Redesigning an antibody against an ATP synthase subunit

A tyrosine stands on one of the target's strands, with the oily side chains of an antibody loop gathered around it. It belongs to the ATP synthase F1 complex delta/epsilon subunit N-terminal domain-containing protein from the Microgenomates group, and the binder facing it is an antibody Fv. Nothing here is measured in a lab: both the structures and the effect of each swap are computed predictions.

Target sequence: MNMTDELLTVEISSPDKQIWHGTAESVSSENSAGVFDILPFHANFITIIEDKPIKIKTLDKTEEFKFANSILYVSLNKVLIYTL

Starting binder: VH: QVQLVQSGAEVKKPGSSVKVSCKASGGTFALLALSWVRQAPGQGLEWMGGIIIAFEIINYAQKFQGRVTITADESTSTAYMELSSLRSEDTAVYYCARLRTRIGGDGGLDIWGQGTMVTVSS VL: DIQMTQSPSTLSASVGDRVTITCRASQSISDRLAWYQQKPGKAPKLLIYKADTLASGVPSRFSGSGSGTEFTLTISSLQPDDFATYYCQQDYDDEWTFGGGTKVEIK

This is the structural model for those sequences.
């Protein structure tokens, strides 16, 4: 199995609701250290994202979200994003 | 900036439980990742477990599995660590600490509470 | 769990000395290592994360190096404020572990 055959599962939520859910080839954003890209088989990763675009590249298109504050967590090809 | 203020010192008997609180201020509580670390007198640091509050993801050190419970209450911006079946060797200062997440990855524990002394004696 | 072995457990040094502290992991932890300074009666203070990255406000005389299983903390010119105990800590897996500590004492 190669990395191009696997997809991330991505969930964006807030206290009240699920904002987005799907699969993606990549998730990209920016933290205080700079731009980062999450691809399948990414190592465990956790970061705060402050007022920067979160780009979710699906097989069809790129979805884009922007939140004042969020926390992003990556483990085992899952990307969890929580915002208020 | 984020500040962590812990509950006061406690004296406990063997076999009882202790619940130490850690109140966060100056930031958004739901976006914190916190750890609990203890230090027995004259001894080194010992990681007990941690929580990523937004996702309710909790990990425990194997040594404490079954005796430690980490919880968080978003309405009061307070995290808790409860240690049960106390023994004299559980006498220690208990710290809560924030995982650094602004840069990304695991950036160590950059903000610490003042510590809570728990003494276990008969 | 991943065991972290620090050496030496104690060292005596004079102001101005170059001090090196070693931390070894029982398996590869990549660059997932932090260093802390602790003074008596105080909470630990983060010095270095990701093996070699200086935390905010930490003097440049502190440096870290290493990857895999062997890591070092170096103080290029020891100052009076640096007499403390130093701990390494891995954050590679779900169960974090600290080294046993190195006490730096004035000679």
């Amino acid at each position: 199995m190669n990395m191009t055959d696997e997809l991330l599962t991505v969930e964006i939520s807030s206290p009240d609701k699920q904002i987005w859910h799907g699969t993606a080839e990549s998730v990209s954003s920016e933290n205080s250290a700079g731009v980062f890209d999450i691809l399948p088989f990414h190592a465990n990763f956790i970061t705060i994202i402050e007022d920067k675009p979160i780009k979710i590249k699906t097989l069809d298109k790129t979805e884009e979200f922007k939140f004042a504050n969020s926390i992003l967590y990556v483990s085992l090809n899952k990307v969890l994003i929580y915002t208020l | 900036q984020v500040q962590l203020v812990q509950s006061g010192a406690e004296v406990k008997k063997p076999g009882s439980s202790v619940k130490v609180s850690c109140k966060a201020s100056g930031g958004t509580f739901a976006l914190l990742a916190l750890s609990w670390v203890r230090q027995a007198p004259g001894q080194g640091l010992e990681w007990m477990g941690g929580i990523i509050i937004a996702f309710e993801i909790i990990n425990y050190a194997q040594k404490f599995q079954g005796r430690v419970t980490i919880t968080a209450d978003e309405s009061t911006s307070t995290a808790y660590m409860e240690l049960s079946s106390l023994r004299s060797e559980d006498t220690a200062v208990y710290y809560c600490a924030r995982l650094r997440t602004r840069i990304g990855g695991d950036g160590g524990l950059d903000i610490w509470g003042q510590g809570t002394m728990v003494t276990v004696s008969s | 769990d991943i065991q972290m072995t620090q050496s030496p457990s104690t060292l005596s040094a004079s102001v101005g000395d170059r001090v090196t502290i070693t931390c070894r992991a029982s398996q590869s932890i990549s660059d997932r290592l932090a260093w802390y300074q602790q003074k008596p009666g105080k909470a630990p203070k983060l010095l270095i994360y990701k093996a070699d990255t200086l935390a905010s406000g930490v003097p440049s005389r502190f440096s870290g190096s290493g990857s895999g299983t062997e890591f070092t903390l170096t103080i290029s010119s020891l100052q009076p404020d640096d007499f403390a105990t130093y701990y390494c800590q891995q954050d590679y897996d779900d169960e974090w572990t600290f080294g046993g500590g190195t006490k730096v004492e004035i000679k």

Binder residues carry H: for the heavy chain or L: for the light chain, while target residues have no prefix. Numbering is sequential along each chain. Every round starts from the best design so far, called the reference.

Round 1 tries H:R102K, which leaves the predicted hold on the target about as it was. This CDR-H3 position keeps its backbone hydrogen bond to Ser32 but loses its salt bridge with Glu50, and L:Arg32 lets go of the Asn44 backbone. Neither lost link seems essential. The starting design remains the reference.

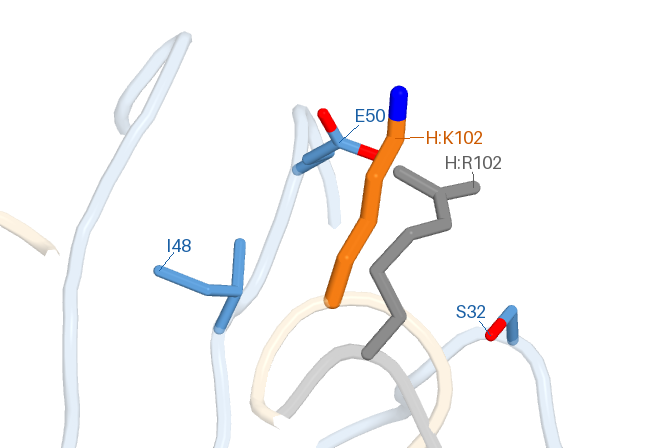
H:R102K beside Ser32, Ile48 and Glu50, with the old side chain gray, the new one orange and target residues blue. Only one of the repeated predictions is pictured each time, with dashes for its possible hydrogen bonds; the text goes by what most predictions agree on, which may be fewer bonds.

In round 2, H:F55P + H:G104P is expected to lower affinity sharply. In CDR-H2, H:Phe55 lies against Ile71, Tyr73, Leu80, Ile81 and Tyr82, while H:Gly104 in CDR-H3 only grazes the target. The variant cannot be placed reliably. Losing the ring or stiffening either loop could be responsible.

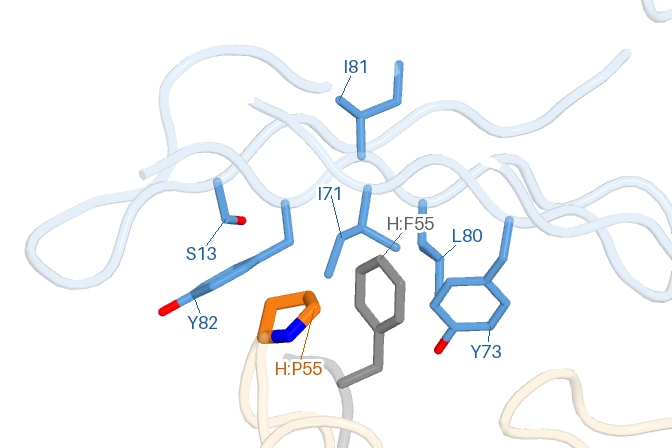
H:F55P with Ile71, Tyr73, Leu80, Ile81 and Tyr82.

With H:L99Y in round 3, binding is expected to decrease. The CDR-H3 leucine just brushes Ile46, whereas tyrosine rests against it, and H:Ile103 gains a backbone hydrogen bond to Ser32. These added contacts do not explain the setback.

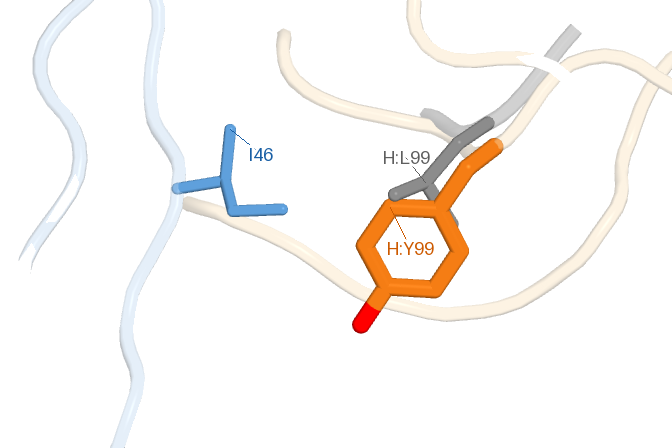
H:L99Y next to Ile46.

Round 4's H:T28H + H:G105S leaves the modelled hold tighter. In CDR-H1, histidine touches Leu84 as threonine does. In CDR-H3, serine keeps glycine's backbone pairing with Ile46 and adds both packing and another hydrogen bond to that backbone, while L:Arg32 loses its bond to Asn44. A small hydroxyl side chain plausibly suits the exposed strand, though neither swap is tested alone. Both enter the reference.

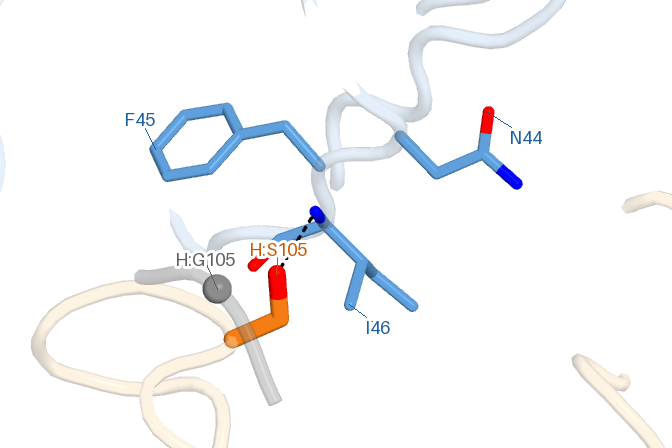
H:G105S alongside Asn44, Phe45 and Ile46.

In round 5, H:T101I + H:L109V is expected to raise affinity. H:Ile101 keeps the backbone pairing with Ile48 and gives up a hydrogen bond to Thr47, but its packing spreads from Ile46 to include Ile48 and Ile71. H:Leu31 meanwhile leaves Ile48. A better hydrophobic match is the likely reason, although H:Val109, which like the leucine has no lasting target contact, could act indirectly. Both CDR-H3 swaps carry forward.

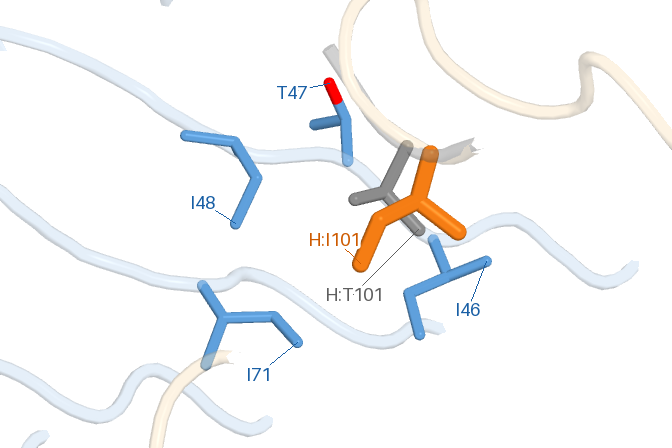
H:T101I among Ile46, Thr47, Ile48 and Ile71.

Once H:F55D is introduced in round 6, binding is expected to fall steeply. No dependable bound arrangement emerges. Aspartate is short and charged, probably a poor partner for the aliphatic and aromatic patch that phenylalanine covers.

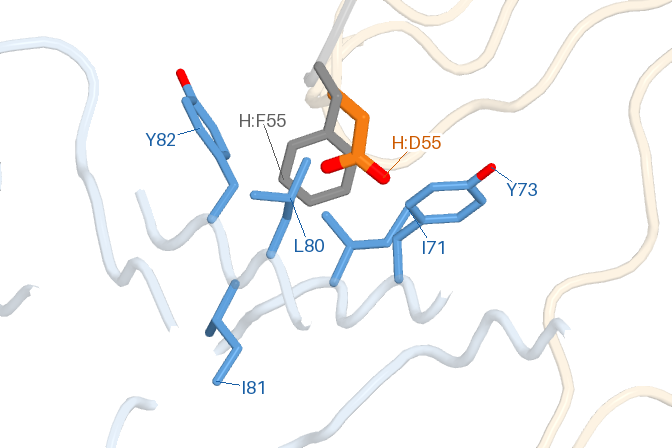
H:F55D laid onto the reference pose, with Ile71, Tyr73, Leu80, Ile81 and Tyr82.

Round 7's H:L31R + H:I101Q leaves the predicted hold much looser. In the reference, H:Leu31 of CDR-H1 meets Asn69, Ile71 and Leu84, and H:Ile101 sits among the target's isoleucines. The variant's position is uncertain. Putting charged or polar groups on this largely oily surface may be costly, but the two effects cannot be separated.

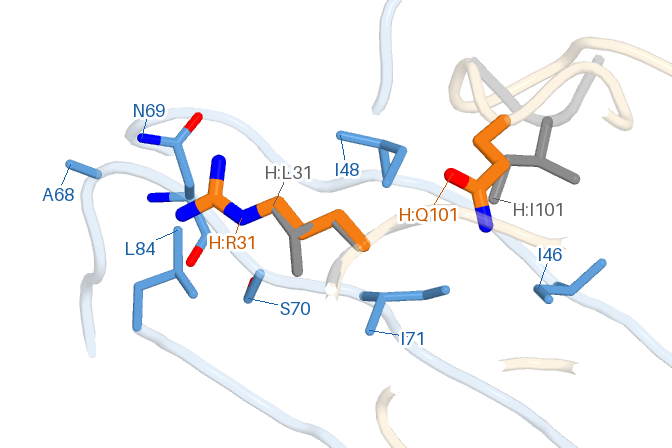
H:L31R + H:I101Q laid onto the reference pose, near Ile46, Ile48, Asn69, Ile71 and Leu84.

In round 8, H:F55V is expected to cut affinity severely. Valine still reaches Tyr73 and Leu80 but misses Ile71, Ile81 and Tyr82, and H:Leu31 loses Asn69. New contacts from H:Ile57 to Leu80 and L:Asp94 to Asn44 do not compensate. Being hydrophobic is apparently not enough here.

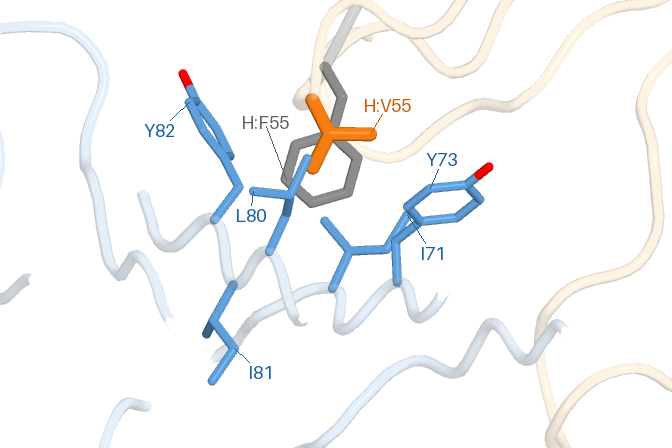
H:F55V facing Ile71, Tyr73, Leu80, Ile81 and Tyr82.

With H:F55L + H:G104L in round 9, binding is expected to drop far below the reference. There is no trustworthy pose to inspect. The pair removes the aromatic ring and adds bulk at a glycine whose backbone now bonds to Thr47, and either change could hurt.

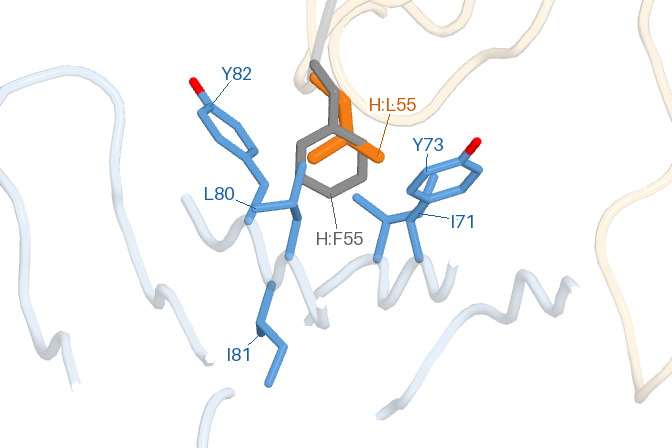
H:F55L from this pair, with Ile71, Tyr73, Leu80, Ile81 and Tyr82.

Round 10 takes H:F55L alone, and the computed hold is far looser. Leucine retains Ile71, Tyr73 and Leu80 but loses Ile81 and Tyr82, and H:Ala30 also comes off Tyr82. The patch seems to need the breadth of a flat ring.

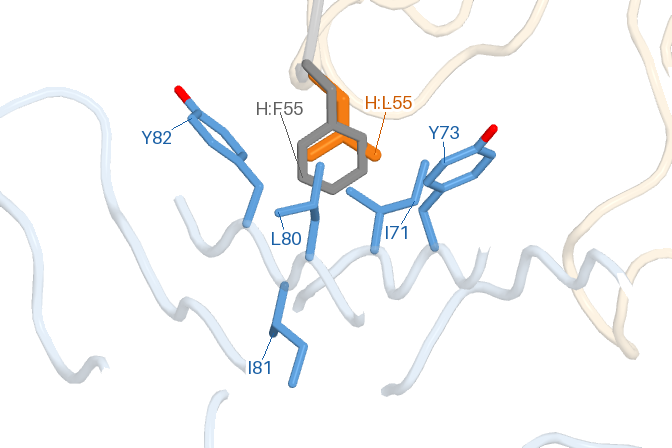
H:F55L against Ile71, Tyr73, Leu80, Ile81 and Tyr82.

In round 11, H:I57T + H:R102K is expected to lower affinity. Threonine in CDR-H2 still touches Tyr73, and lysine keeps the Glu50 salt bridge, so the contacts offer no clear explanation. Given round 1, suspicion falls on the smaller, more polar threonine, though it is not tested alone.

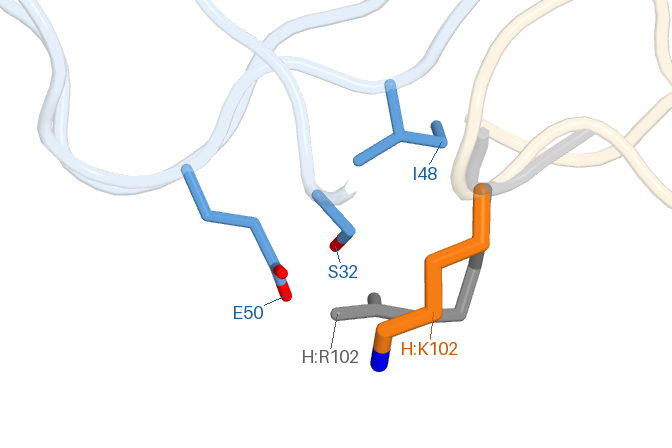
H:R102K near Ser32, Ile48 and Glu50.

Once H:I103G is made in round 12, binding is expected to increase. Isoleucine's packing against Ser32 and Ala33 gives way to backbone hydrogen bonds with Asn31 and Ser32. H:Arg102 also settles against Ser32, and H:Ser105 against Ile46. Glycine may let CDR-H3 fit this polar stretch more closely, and it joins the reference.

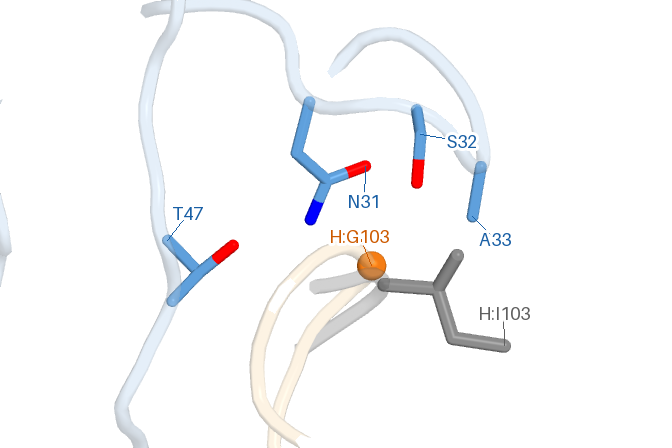
H:I103G with Asn31, Ser32, Ala33 and Thr47.

Round 13 returns to H:F55D, leaving the predicted hold far looser than the updated reference. Again the binder finds no convincing placement. The revised CDR-H3 apparently cannot offset replacing the ring with a charge.

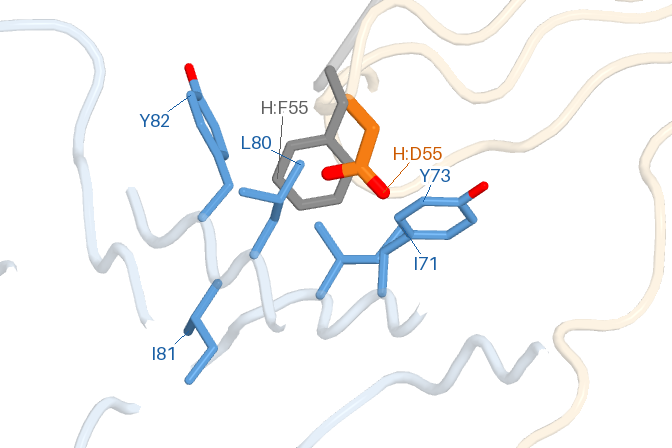
H:F55D overlaid on the reference pose, beside Ile71, Tyr73, Leu80, Ile81 and Tyr82.

In round 14, H:F55L + H:G103D is expected to reduce affinity greatly. Leucine retains only Tyr73 and Leu80. Aspartate keeps the backbone bond to Asn31 and touches Ala33, but loses the bond to Ser32. Nearby, H:Arg102 leaves Ser32, while H:Gly104 and H:Ser105 lose backbone bonds to Thr47 and Ile46 respectively. Leucine alone is already very costly, so aspartate's share is unclear.

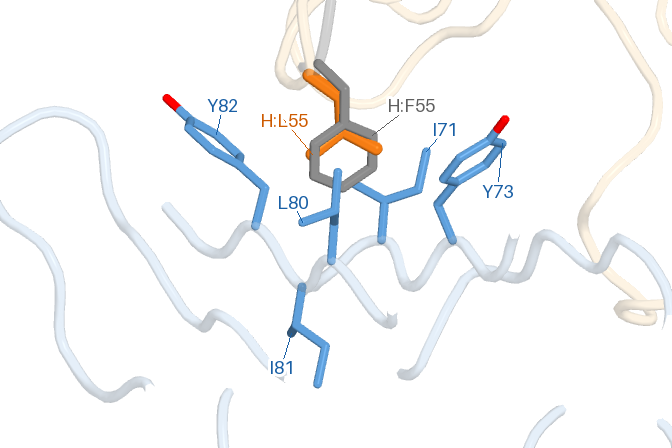
H:F55L shown with Ile71, Tyr73, Leu80, Ile81 and Tyr82.

With H:G103P + H:S105N in round 15, binding is expected to decrease. Proline lies against Ser32 and Ala33, with backbone bonds to Asn31 and Thr47. Asparagine preserves the Ile46 contacts and adds Phe45. However, H:Arg102 shifts from Ser32 to Ile48, and both it and H:Gly104 lose backbone bonds to Thr47. The rearrangement may cost more than the new packing returns.

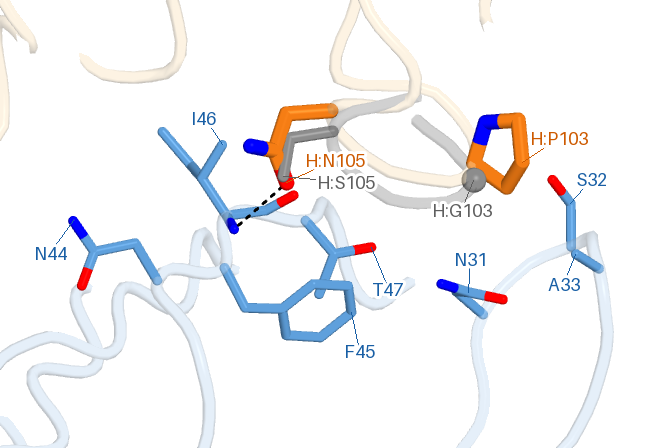
H:G103P + H:S105N with Asn31, Ser32, Ala33, Phe45, Ile46 and Thr47.

Round 16's H:F55L + H:I101Q leaves the modelled hold much looser. Leucine reaches only Tyr73 and Leu80, while glutamine keeps the backbone pairing with Ile48 but none of isoleucine's packing. H:Ala30 and H:Arg102 lose contacts too, and gains by H:Leu31 at Ile48 and L:Arg32 at Asn44 bring no recovery. Thinner hydrophobic coverage is the probable cause.

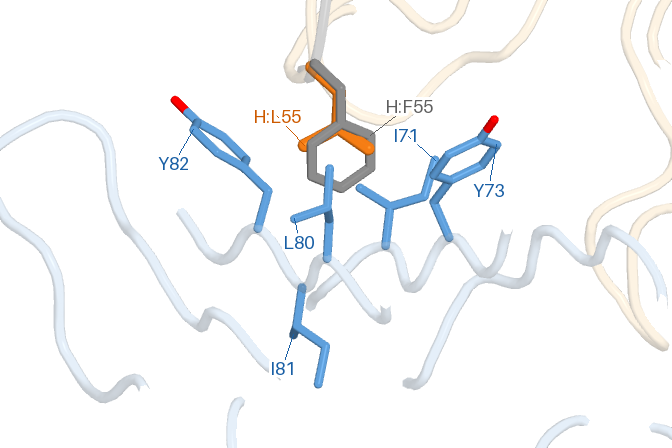
H:F55L near Ile71, Tyr73, Leu80, Ile81 and Tyr82.

In round 17, H:R102K + L:A55Q is expected to leave affinity roughly intact. Lysine stops touching Ser32 but preserves the Glu50 salt bridge and the backbone bond to Thr47, suggesting that either positive side chain serves. The CDR-L2 position makes no consistent target contact before or after. Neither swap is kept.

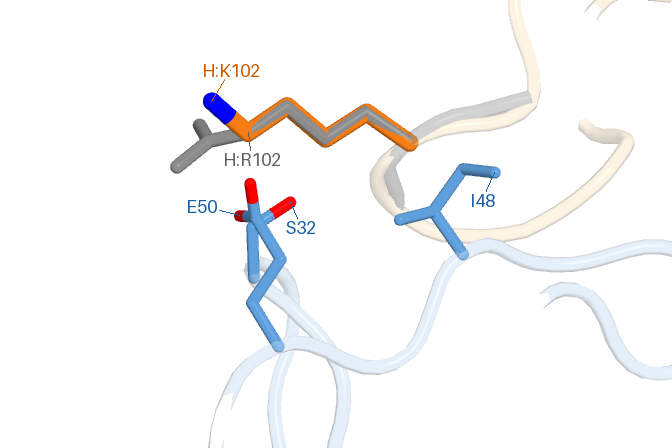
H:R102K with Ser32, Ile48 and Glu50.

Once H:S105R is introduced in round 18, binding is expected to stay about level. Arginine only skims Asn44, Phe45 and Ile46, giving up serine's hydrogen bonds, and H:Gly103 loses its bond to Asn31. The contacts do not explain this tolerance, which cautions against crediting serine alone for round 4. The reference stands.

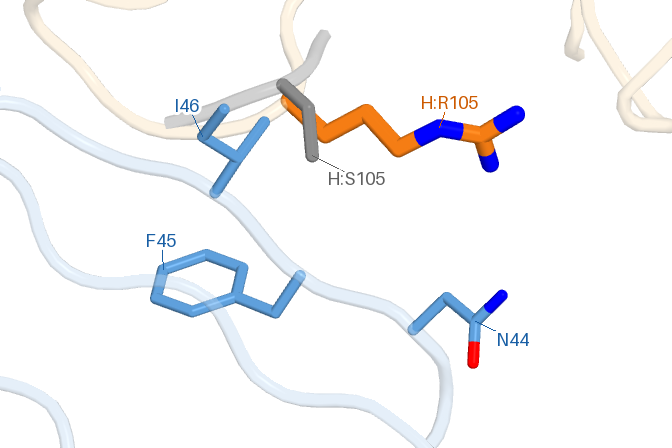
H:S105R beside Asn44, Phe45 and Ile46.

The best design overall comes from round 12. It carries H:T28H + H:T101I + H:I103G + H:G105S + H:L109V and is predicted to bind far better than the start, with a confidently modelled interface.

Final binder: VH: QVQLVQSGAEVKKPGSSVKVSCKASGGHFALLALSWVRQAPGQGLEWMGGIIIAFEIINYAQKFQGRVTITADESTSTAYMELSSLRSEDTAVYYCARLRIRGGSDGGVDIWGQGTMVTVSS VL: DIQMTQSPSTLSASVGDRVTITCRASQSISDRLAWYQQKPGKAPKLLIYKADTLASGVPSRFSGSGSGTEFTLTISSLQPDDFATYYCQQDYDDEWTFGGGTKVEIK

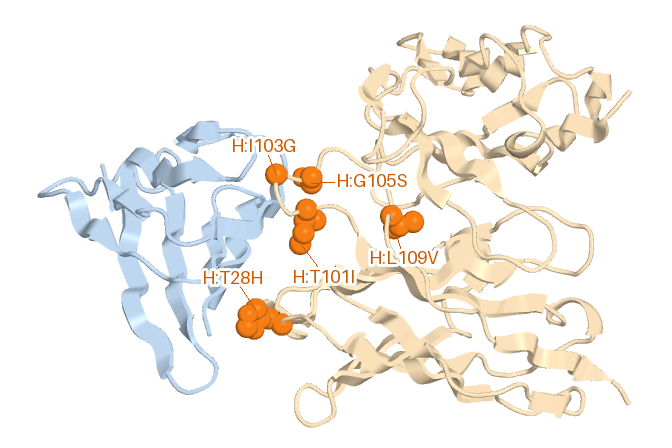
The whole final complex, with the target pale blue, the binder pale orange and side chains that differ from the start as orange spheres.

For this target, the predictions favor a heavy chain that covers the hydrophobic strands and hydrogen bonds along their edge. The clearest preference is for H:Phe55, spread across Ile71, Tyr73, Leu80, Ile81 and Tyr82. They also favor hydrophobic side chains at H:Ile101, H:Leu31 and H:Ile57, though that evidence comes from paired swaps. In CDR-H3, they prefer H:Gly103 for its backbone fit to Asn31 and Ser32, with H:Gly104 retained beside it. Heavy position 102 accepts arginine or lysine, and 105 accepts serine or arginine.

The same predictions argue against smaller or charged replacements for H:Phe55 and against tyrosine in place of H:Leu99. More tentatively, they discourage polar groups at the other hydrophobic contacts and rigid or bulky residues in place of H:Gly103 and H:Gly104.